# Substitutions in a Nanobody Against a Clostridial Ribosome-Associated Protein

The target is a ribosome-associated protein from Clostridia.

Target sequence: MPSKNVPITTPSIRLDQFLKWAGIAATGGQAKEMIAGGLVRVNGQTEKRRSHPIGPGDEVEIKGDSYKLTAAPVD

Starting nanobody, numbered sequentially along the chain: QVQLVESGGGLVQVGGSLRLSCVVSGSISGPGLMGWYRQAPGKRREMVADIMVIGLATYAGSVKGRFTISRDNAKKTSYLQMNNVKPEDTGVYYCRLLFFDKYWGQGTQVTVSS

A model of the two together, with the target as the first chain:
């Protein structure tokens, strides 16, 4: 499936925070469970560290959906 | 057990408008990433729009500017406002929730007639 662009305003966010922002996980513990369970790929590779930083240019895949992080426009 | 129930599908004339609704029911402990997908006969299912719990929406290029996704977190409901519909918008529209796992609705038919 094609990637969906997700603009962020910070240089990076934690993988677990991204899952919470999207609503895919309600808590850090749920996010950790998903990540440690191998359900999340970053740039084509399974990532098991909940604290892994992601930022503009990174692509996150979850359950077959892909999200490309982009830098939010600045003035 | 989580159920997604779509409503609002039907027949609409080219250039017209239609609003789809999806209500999430059952035992779910979080808001979920809500979305709408569609499938025309003989084609692959394609994303139409997604909306994050924080309100950030993403659209397929083919519907950008014509369709608007929104959500009411208190009612566990997402909406797809379809404006200026075209014949290529004909298909079965599926509500989707991503919360740990993916959940799909049964689909609602939208038919655009000239």
């Amino acid at each position: 499936m094609p990637s969906k662009n997700v603009p962020i305003t910070t240089p990076s966010i934690r993988l677990d925070q991204f899952l919470k922002w999207a609503g895919i996980a309600a808590t850090g513990g749920q996010a950790k469970e998903m990540i440690a369970g191998g359900l999340v790929r970053v740039n084509g590779q399974t990532e098991k560290r909940r604290s892994h930083p992601i930022g503009p240019g990174d692509e996150v895949e979850i359950k077959g959906d892909s999200y490309k992080l982009t830098a939010a426009p600045v003035d | 057990q989580v159920q997604l129930v779509e409503s609002g599908g039907g027949l609409v004339q080219v250039g017209g408008s239609l609003r789809l609704s999806c209500v999430v029911s059952g035992s779910i402990s979080g808001p979920g990433l809500m979305g709408w997908y569609r499938q025309a006969p003989g084609k692959r299912r394609e994303m139409v729009a997604d909306i994050m719990v924080i309100g950030l929406a993403t659209y397929a290029g083919s519907v950008k500017g014509r369709f608007t996704i929104s959500r009411d977190n208190a009612k566990k409901t997402s909406y797809l406002q379809m404006n200026n519909v075209k014949p290529e918008d004909t298909g079965v529209y599926y509500c989707r929730l991503l919360f740990f796992d993916k959940y799909w609705g049964q689909g609602t038919q939208v038919t655009v007639s000239s």

Structures and binding changes alike are computed here, and no measurement has confirmed them.

## L98M, F99V and K102I

The mutant bearing L98M, F99V and K102I, all in CDR3, is predicted to stick to the target better than the starting design. M98 keeps L98's contacts with the target's I24 and K63. V99 retains only A26 from the wider patch that F99 covers (I24, A25, A26 and Q30). K102 bonds to the backbone of K63 and pairs with D65; I102 gives up both and simply rests against K63. One plausible benefit is the removal of a positive charge beside the target's own lysine, though the three substitutions are not separated. All three pass into the template.

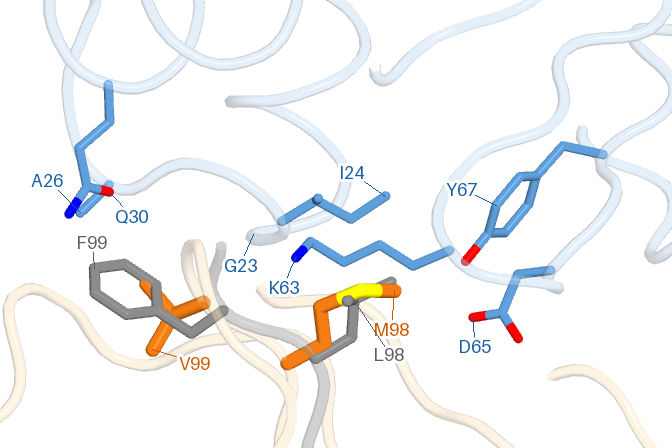
Close-up of L98M and F99V, with the old side chains in gray, the new ones in orange and target residues, including I24, A26 and K63, in blue. Only one of the repeated predictions is pictured each time, with dashes for its possible hydrogen bonds; the text follows the consensus of the predictions, so the two can differ.

## L33V and V53K

Once L33V (CDR1) and V53K (CDR2) are in the sequence, affinity is predicted to be lower than the template's. L33 packs against the target's I24, whereas V33 makes only loose contact around A22, G23, I24 and Y67. K53 keeps the backbone hydrogen bond with A22 and adds a side-chain bond to the backbone of K20, but no longer packs on A22. The shorter valine probably fills the apolar site around I24 less well, although this pair cannot show which substitution matters. The template stands.

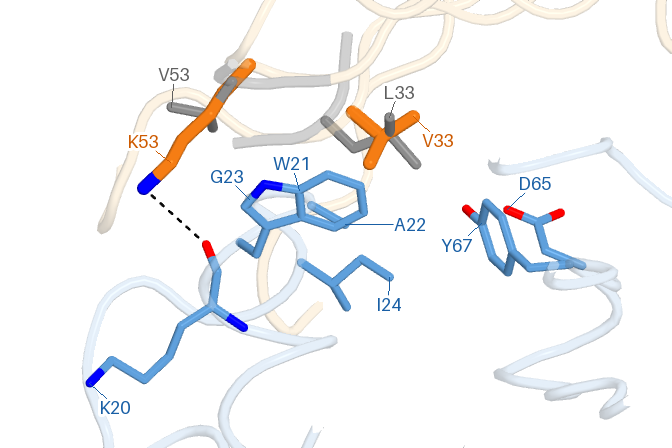
Close-up of V53K and L33V, drawn with target residues K20, A22, G23, I24 and Y67.

## L56I and T58N

Entry for the L56I, T58N mutant, both substitutions in CDR2. Predicted verdict: improved binder. I56 still packs on the target's P7 but loses V6. T58 touches only K4, while N58 lies against K4 and N5 and its side chain hydrogen-bonds to the backbone of N5. The amide of asparagine suits an exposed, polar strand edge, so this new bond may account for part of the gain; the share due to L56I is unknown. Both substitutions join the template.

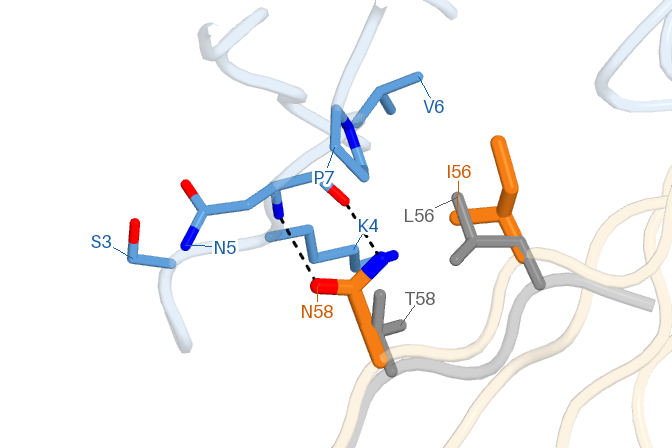
Close-up of L56I and T58N, drawn with target residues S3, K4, N5, V6 and P7.

## P31L, V53K and F100G

As a result of P31L (CDR1), V53K (CDR2) and F100G (CDR3), much affinity toward the target is predicted to be lost. F100 packs on the target's Q30 and M34 and makes backbone hydrogen bonds to I24 and K63. G100 keeps only the bond to I24. L31 and K53 make no more than loose contacts. Glycine has no side chain with which to cover M34, which probably contributes to the loss, but the three changes arrive together. None is kept.

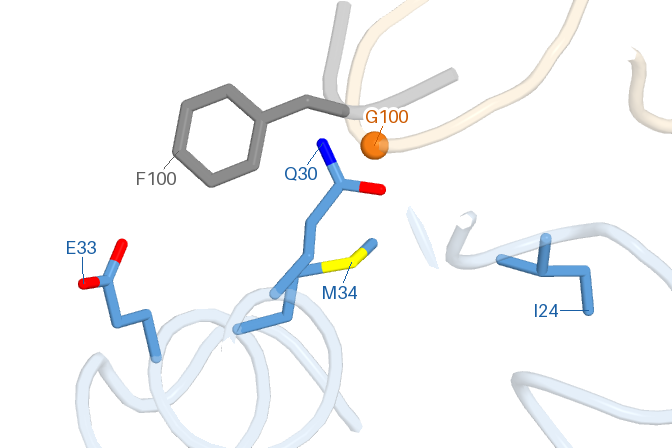
Close-up of F100G, drawn with target residues I24, Q30, E33 and M34.

## L33V

The mutant bearing L33V alone is predicted to stick to the target worse than the template. V33 packs on the target's A22 as well as I24, so its own contacts do not look poorer. Elsewhere, S29 loses a hydrogen bond to Q30, and V53 loses its backbone bond with W21. Valine offers less apolar surface than leucine, which may weaken the anchoring of CDR1. Leucine stays at position 33.

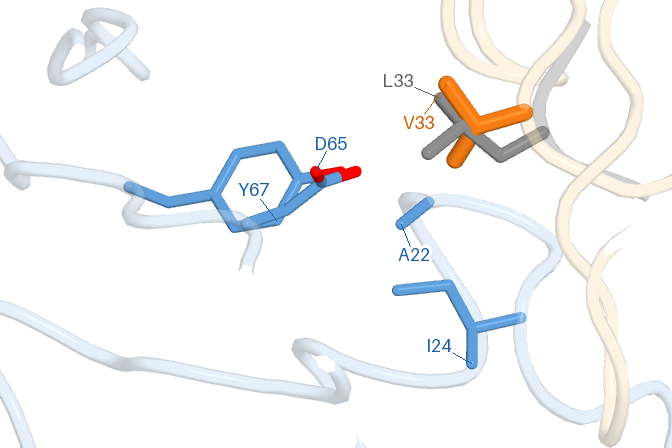
Close-up of L33V, drawn with target residues A22, I24, D65 and Y67.

## D50T

Once D50T is in the sequence, affinity is predicted to be far lower. In the template, D50 in CDR2 forms a salt bridge with the target's K4 and a hydrogen bond to Y67, despite lying near the like-charged D65. The mutant's modelled pose is too uncertain for contacts to be read from it. Threonine is uncharged and cannot replace the salt bridge, which is the likeliest reason for the fall. The template keeps D50.

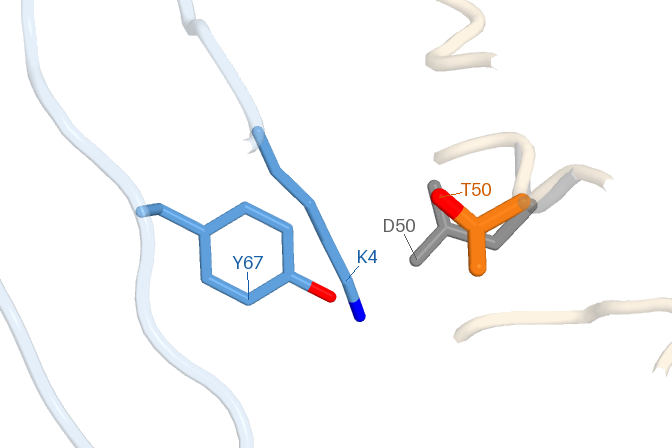
Close-up of D50T, with the variant laid onto the earlier design's pose beside target residues K4 and Y67.

## G30Q, L33I and F100M

Entry for the G30Q, L33I, F100M mutant, which alters CDR1 twice and CDR3 once. Predicted verdict: strongly impaired binder. The new glutamine in the binder finds no steady partner. I33 packs on the target's I24 and gains Y67. M100 still covers Q30 and M34 and keeps the backbone bond with I24, but loses the one to K63. These modest local changes do not explain so large a drop, and the trial cannot assign it to any one substitution. The template is unchanged.

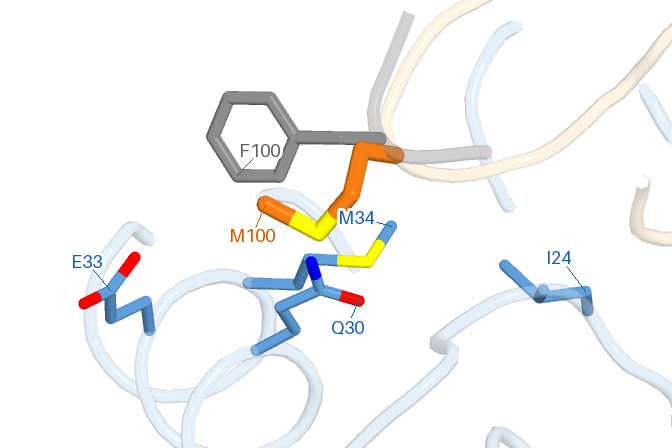
Close-up of F100M, drawn with target residues I24, Q30, E33 and M34.

## I54T

As a result of I54T in CDR2, much affinity toward the target is predicted to be lost. I54 packs on the target's W21 and forms a backbone hydrogen bond with it. T54 still touches W21, but that bond disappears, as does the neighboring one from V53. Because side-chain contact survives, the damage may lie mainly in this lost backbone pairing. I54 remains in the template.

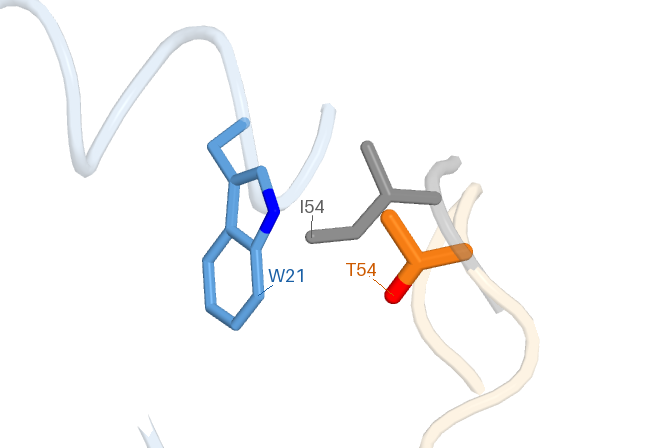
Close-up of I54T, drawn with target residue W21.

## G32H, N58H and I102E

The mutant bearing G32H (CDR1), N58H (CDR2) and I102E (CDR3) is predicted to stick to the target far worse than the template. G32 sits loosely beside the target's A22 and G23, N58 holds K4 and N5, and I102 packs on K63. No reliable pose emerges for the mutant, so the fate of these contacts is unknown. Histidine is much bulkier than glycine and may not fit at position 32, but the blame cannot be divided. All three substitutions are dropped.

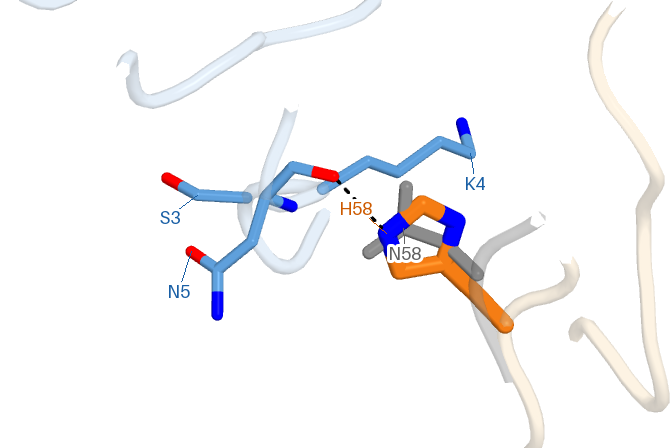
Close-up of N58H, drawn with target residues S3, K4 and N5.

## M52S, V53I and N58T

Once M52S, V53I and N58T are in CDR2, affinity is predicted to be far lower. M52 has the broadest apolar contact in the loop, touching the target's V6, F18, W21, A22 and Y67. V53 packs on A22 and G23, and N58 bonds to the backbone of N5. The mutant's pose is not dependable. Serine is too short and polar to replace methionine among these residues, a likely though unisolated factor. The template carries on unaltered.

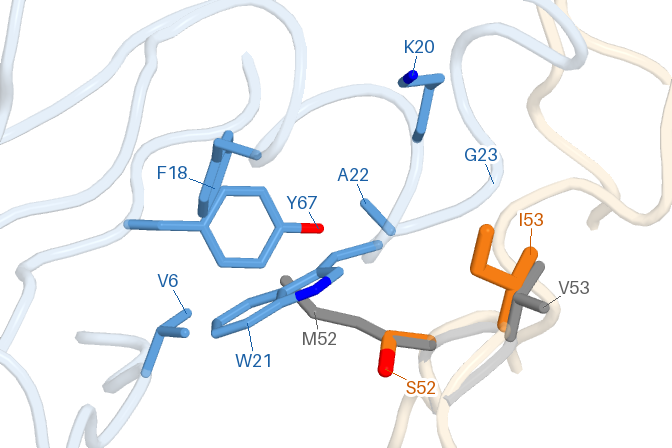
Close-up of M52S and V53I, with the variant laid onto the earlier design's pose beside target residues including V6, F18, W21, A22 and Y67.

## V53L, M98S and F100Y

Entry for the V53L, M98S, F100Y mutant, with one substitution in CDR2 and two in CDR3. Predicted verdict: strongly impaired binder. In the template, M98 packs on the target's I24, K63 and D65, while F100 covers Q30 and M34. The model gives no trustworthy placement for the replacements. Serine probably forfeits much of the apolar contact made by M98, but V53L and F100Y could contribute equally. None is carried forward.

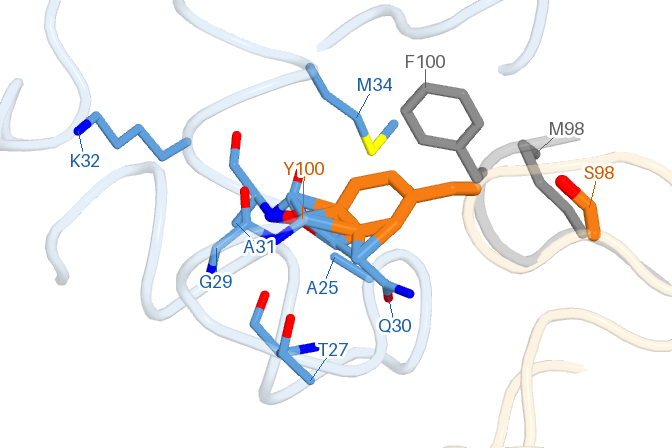
Close-up of F100Y and M98S, drawn with target residues including A25, Q30 and M34.

## G32L

As a result of G32L in CDR1, much affinity toward the target is predicted to be lost. G32 makes only slight contact with the target's A22 and G23, so little side-chain interaction is there to lose. The mutant's pose is unreliable, but the likeliest problem is bulk: leucine puts a sizeable side chain where glycine has none. The template retains G32.

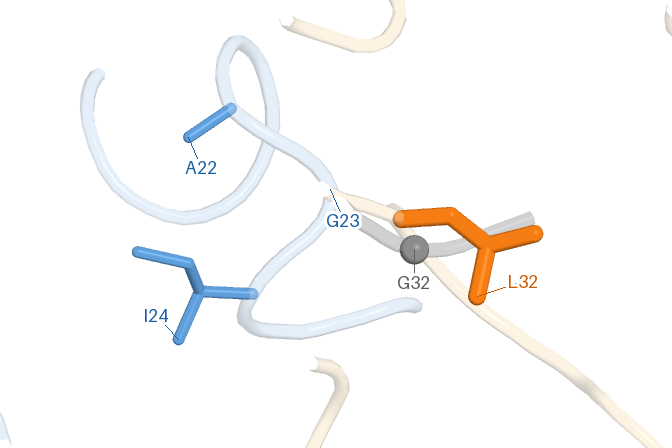
Close-up of G32L, with the variant laid onto the earlier design's pose beside target residues A22, G23 and I24.

## L33Y, V53I and F100G

The mutant bearing L33Y (CDR1), V53I (CDR2) and F100G (CDR3) is predicted to stick to the target far worse than the template. The residues replaced pack on the target's I24, on A22 and G23, and on Q30 and M34, respectively. The new pose is too doubtful to compare. F100G again removes an entire aromatic side chain, a probable but unproven contributor. The template is retained.

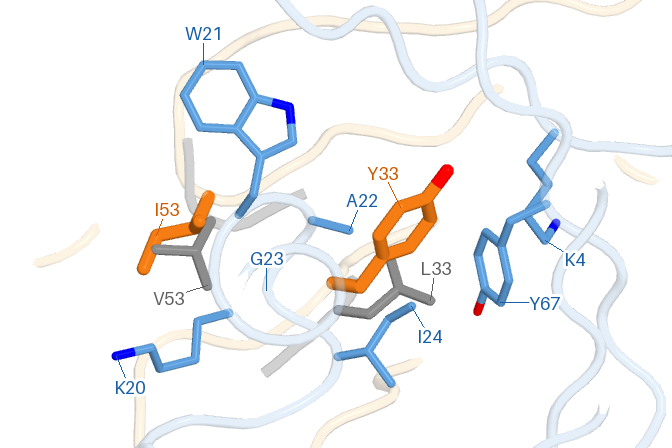
Close-up of L33Y and V53I, drawn with target residues including W21, A22, G23, I24 and Y67.

## V53K

Once V53K stands alone in the sequence, affinity is predicted to be about unchanged. K53 loses the backbone bond with the target's W21 and the packing on A22, but keeps the backbone bond with A22 and gains a side-chain bond to the backbone of K20. The polar gain may offset the apolar loss. With no improvement to carry forward, the template keeps V53.

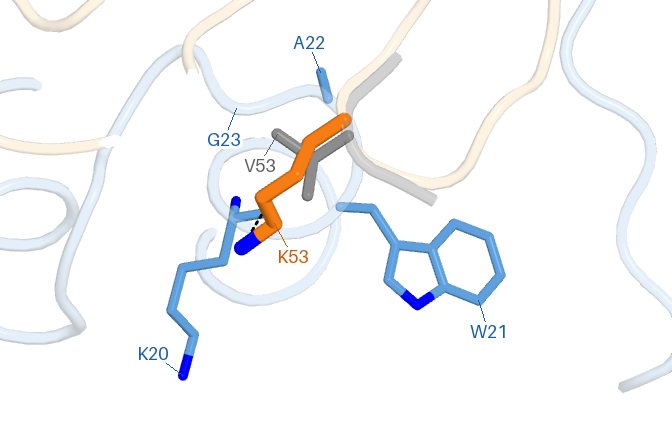
Close-up of V53K, drawn with target residues K20, W21, A22 and G23.

## I54L

Entry for the I54L mutant, a single substitution in CDR2. Predicted verdict: strongly impaired binder. L54 still packs on the target's W21, yet its backbone bond there is gone, and V53 loses its backbone bonds with W21 and A22. Leucine is as apolar as isoleucine and equal in size, so hydrophobicity alone does not hold this site together; its different branching may disturb the strand-like pairing. I54 stays.

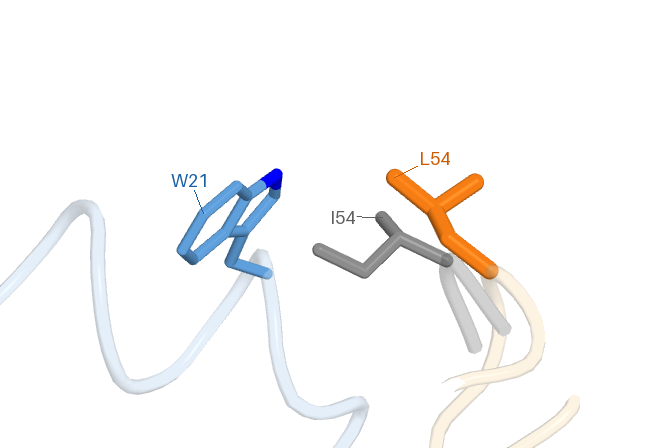
Close-up of I54L, drawn with target residue W21.

## L33V, V99F and I102R

As a result of L33V (CDR1), V99F and I102R (both CDR3), much affinity toward the target is predicted to be lost. L33 packs on the target's I24, V99 lies loosely near G23, I24, A26 and Q30, and I102 rests on K63. The mutant's contacts cannot be read with confidence. L33V is already unfavorable alone, and arginine also sets a positive charge near K63, which may add repulsion. All three are discarded.

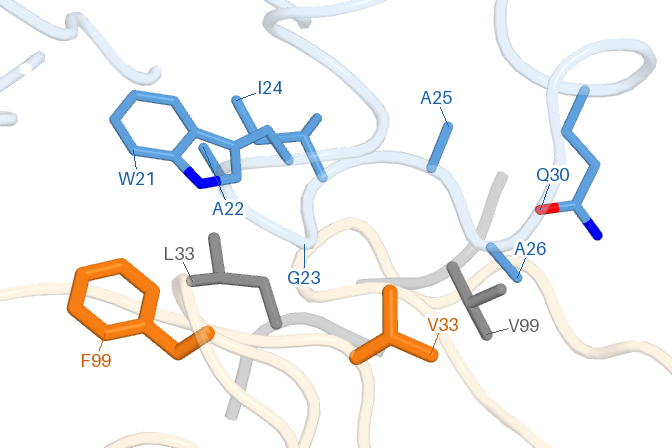
Close-up of L33V and V99F, drawn with target residues including A22, G23, I24, A26 and Q30.

## V99A

The mutant bearing V99A in CDR3 is predicted to stick to the target better than the template. A99 itself makes only faint contact near the target's I24, M34 and K63. The gains lie in CDR1: P31 now packs on G23 and A26, and the backbone of S29 bonds to Q30, replacing a side-chain bond. F100's backbone bond with I24 and D101's salt bridge with K63 are lost. The smaller alanine may leave room for CDR1 to settle closer. V99A enters the template.

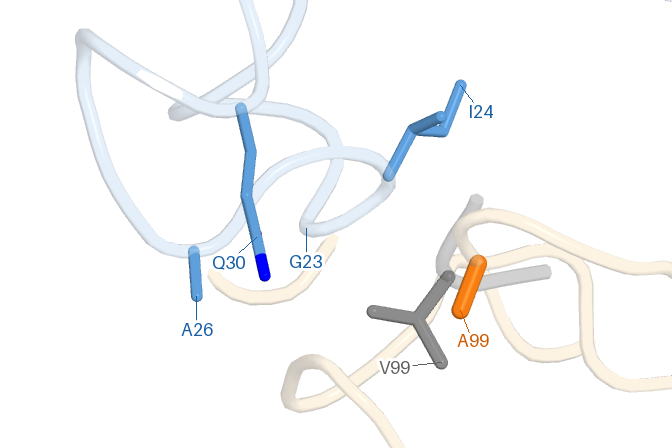
Close-up of V99A, drawn with target residues G23, I24, A26 and Q30.

## The resulting design

The best design overall is this last mutant, carrying L56I, T58N, L98M, F99A and K102I relative to the start. It is predicted to bind far better than the starting nanobody, with moderate confidence in its modelled interface.

Final sequence: QVQLVESGGGLVQVGGSLRLSCVVSGSISGPGLMGWYRQAPGKRREMVADIMVIGIANYAGSVKGRFTISRDNAKKTSYLQMNNVKPEDTGVYYCRLMAFDIYWGQGTQVTVSS

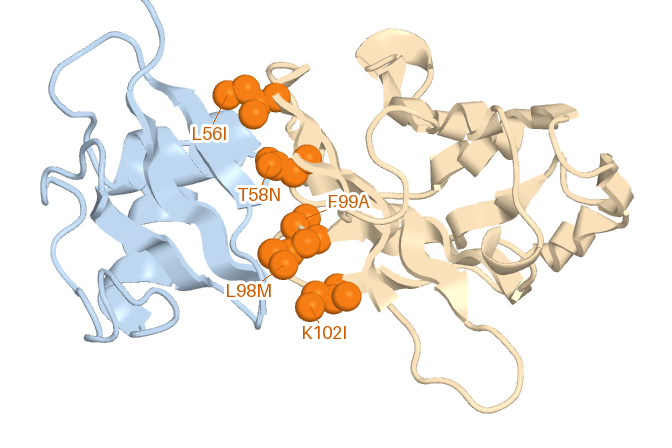
The whole final complex, with the target in pale blue, the binder in pale orange and the side chains that differ from the start as orange spheres.

## What this target wants from a binder

The predictions favor a CDR2 that combines apolar contact with precise backbone pairing. I54 should remain isoleucine against the target's W21, since both threonine and leucine are costly. M52 provides broad apolar cover, though its loss is tested only in company. D50 should keep its negative charge for K4. Asparagine at 58 looks suited to N5, but always changes alongside other residues. Position 53 is more forgiving: valine and lysine are predicted to be equivalent.

In CDR1, the predictions favor leucine at 33 over valine, and glycine at 32 over the bulk of leucine. In CDR3, a small residue at 99 appears best, and alanine improves on valine directly. An apolar residue at 102 looks preferable to a charged one beside K63, and methionine at 98 to serine, but neither preference is isolated. Phenylalanine at 100 is best left alone, because every mutant that replaces it falls sharply, always with other substitutions present.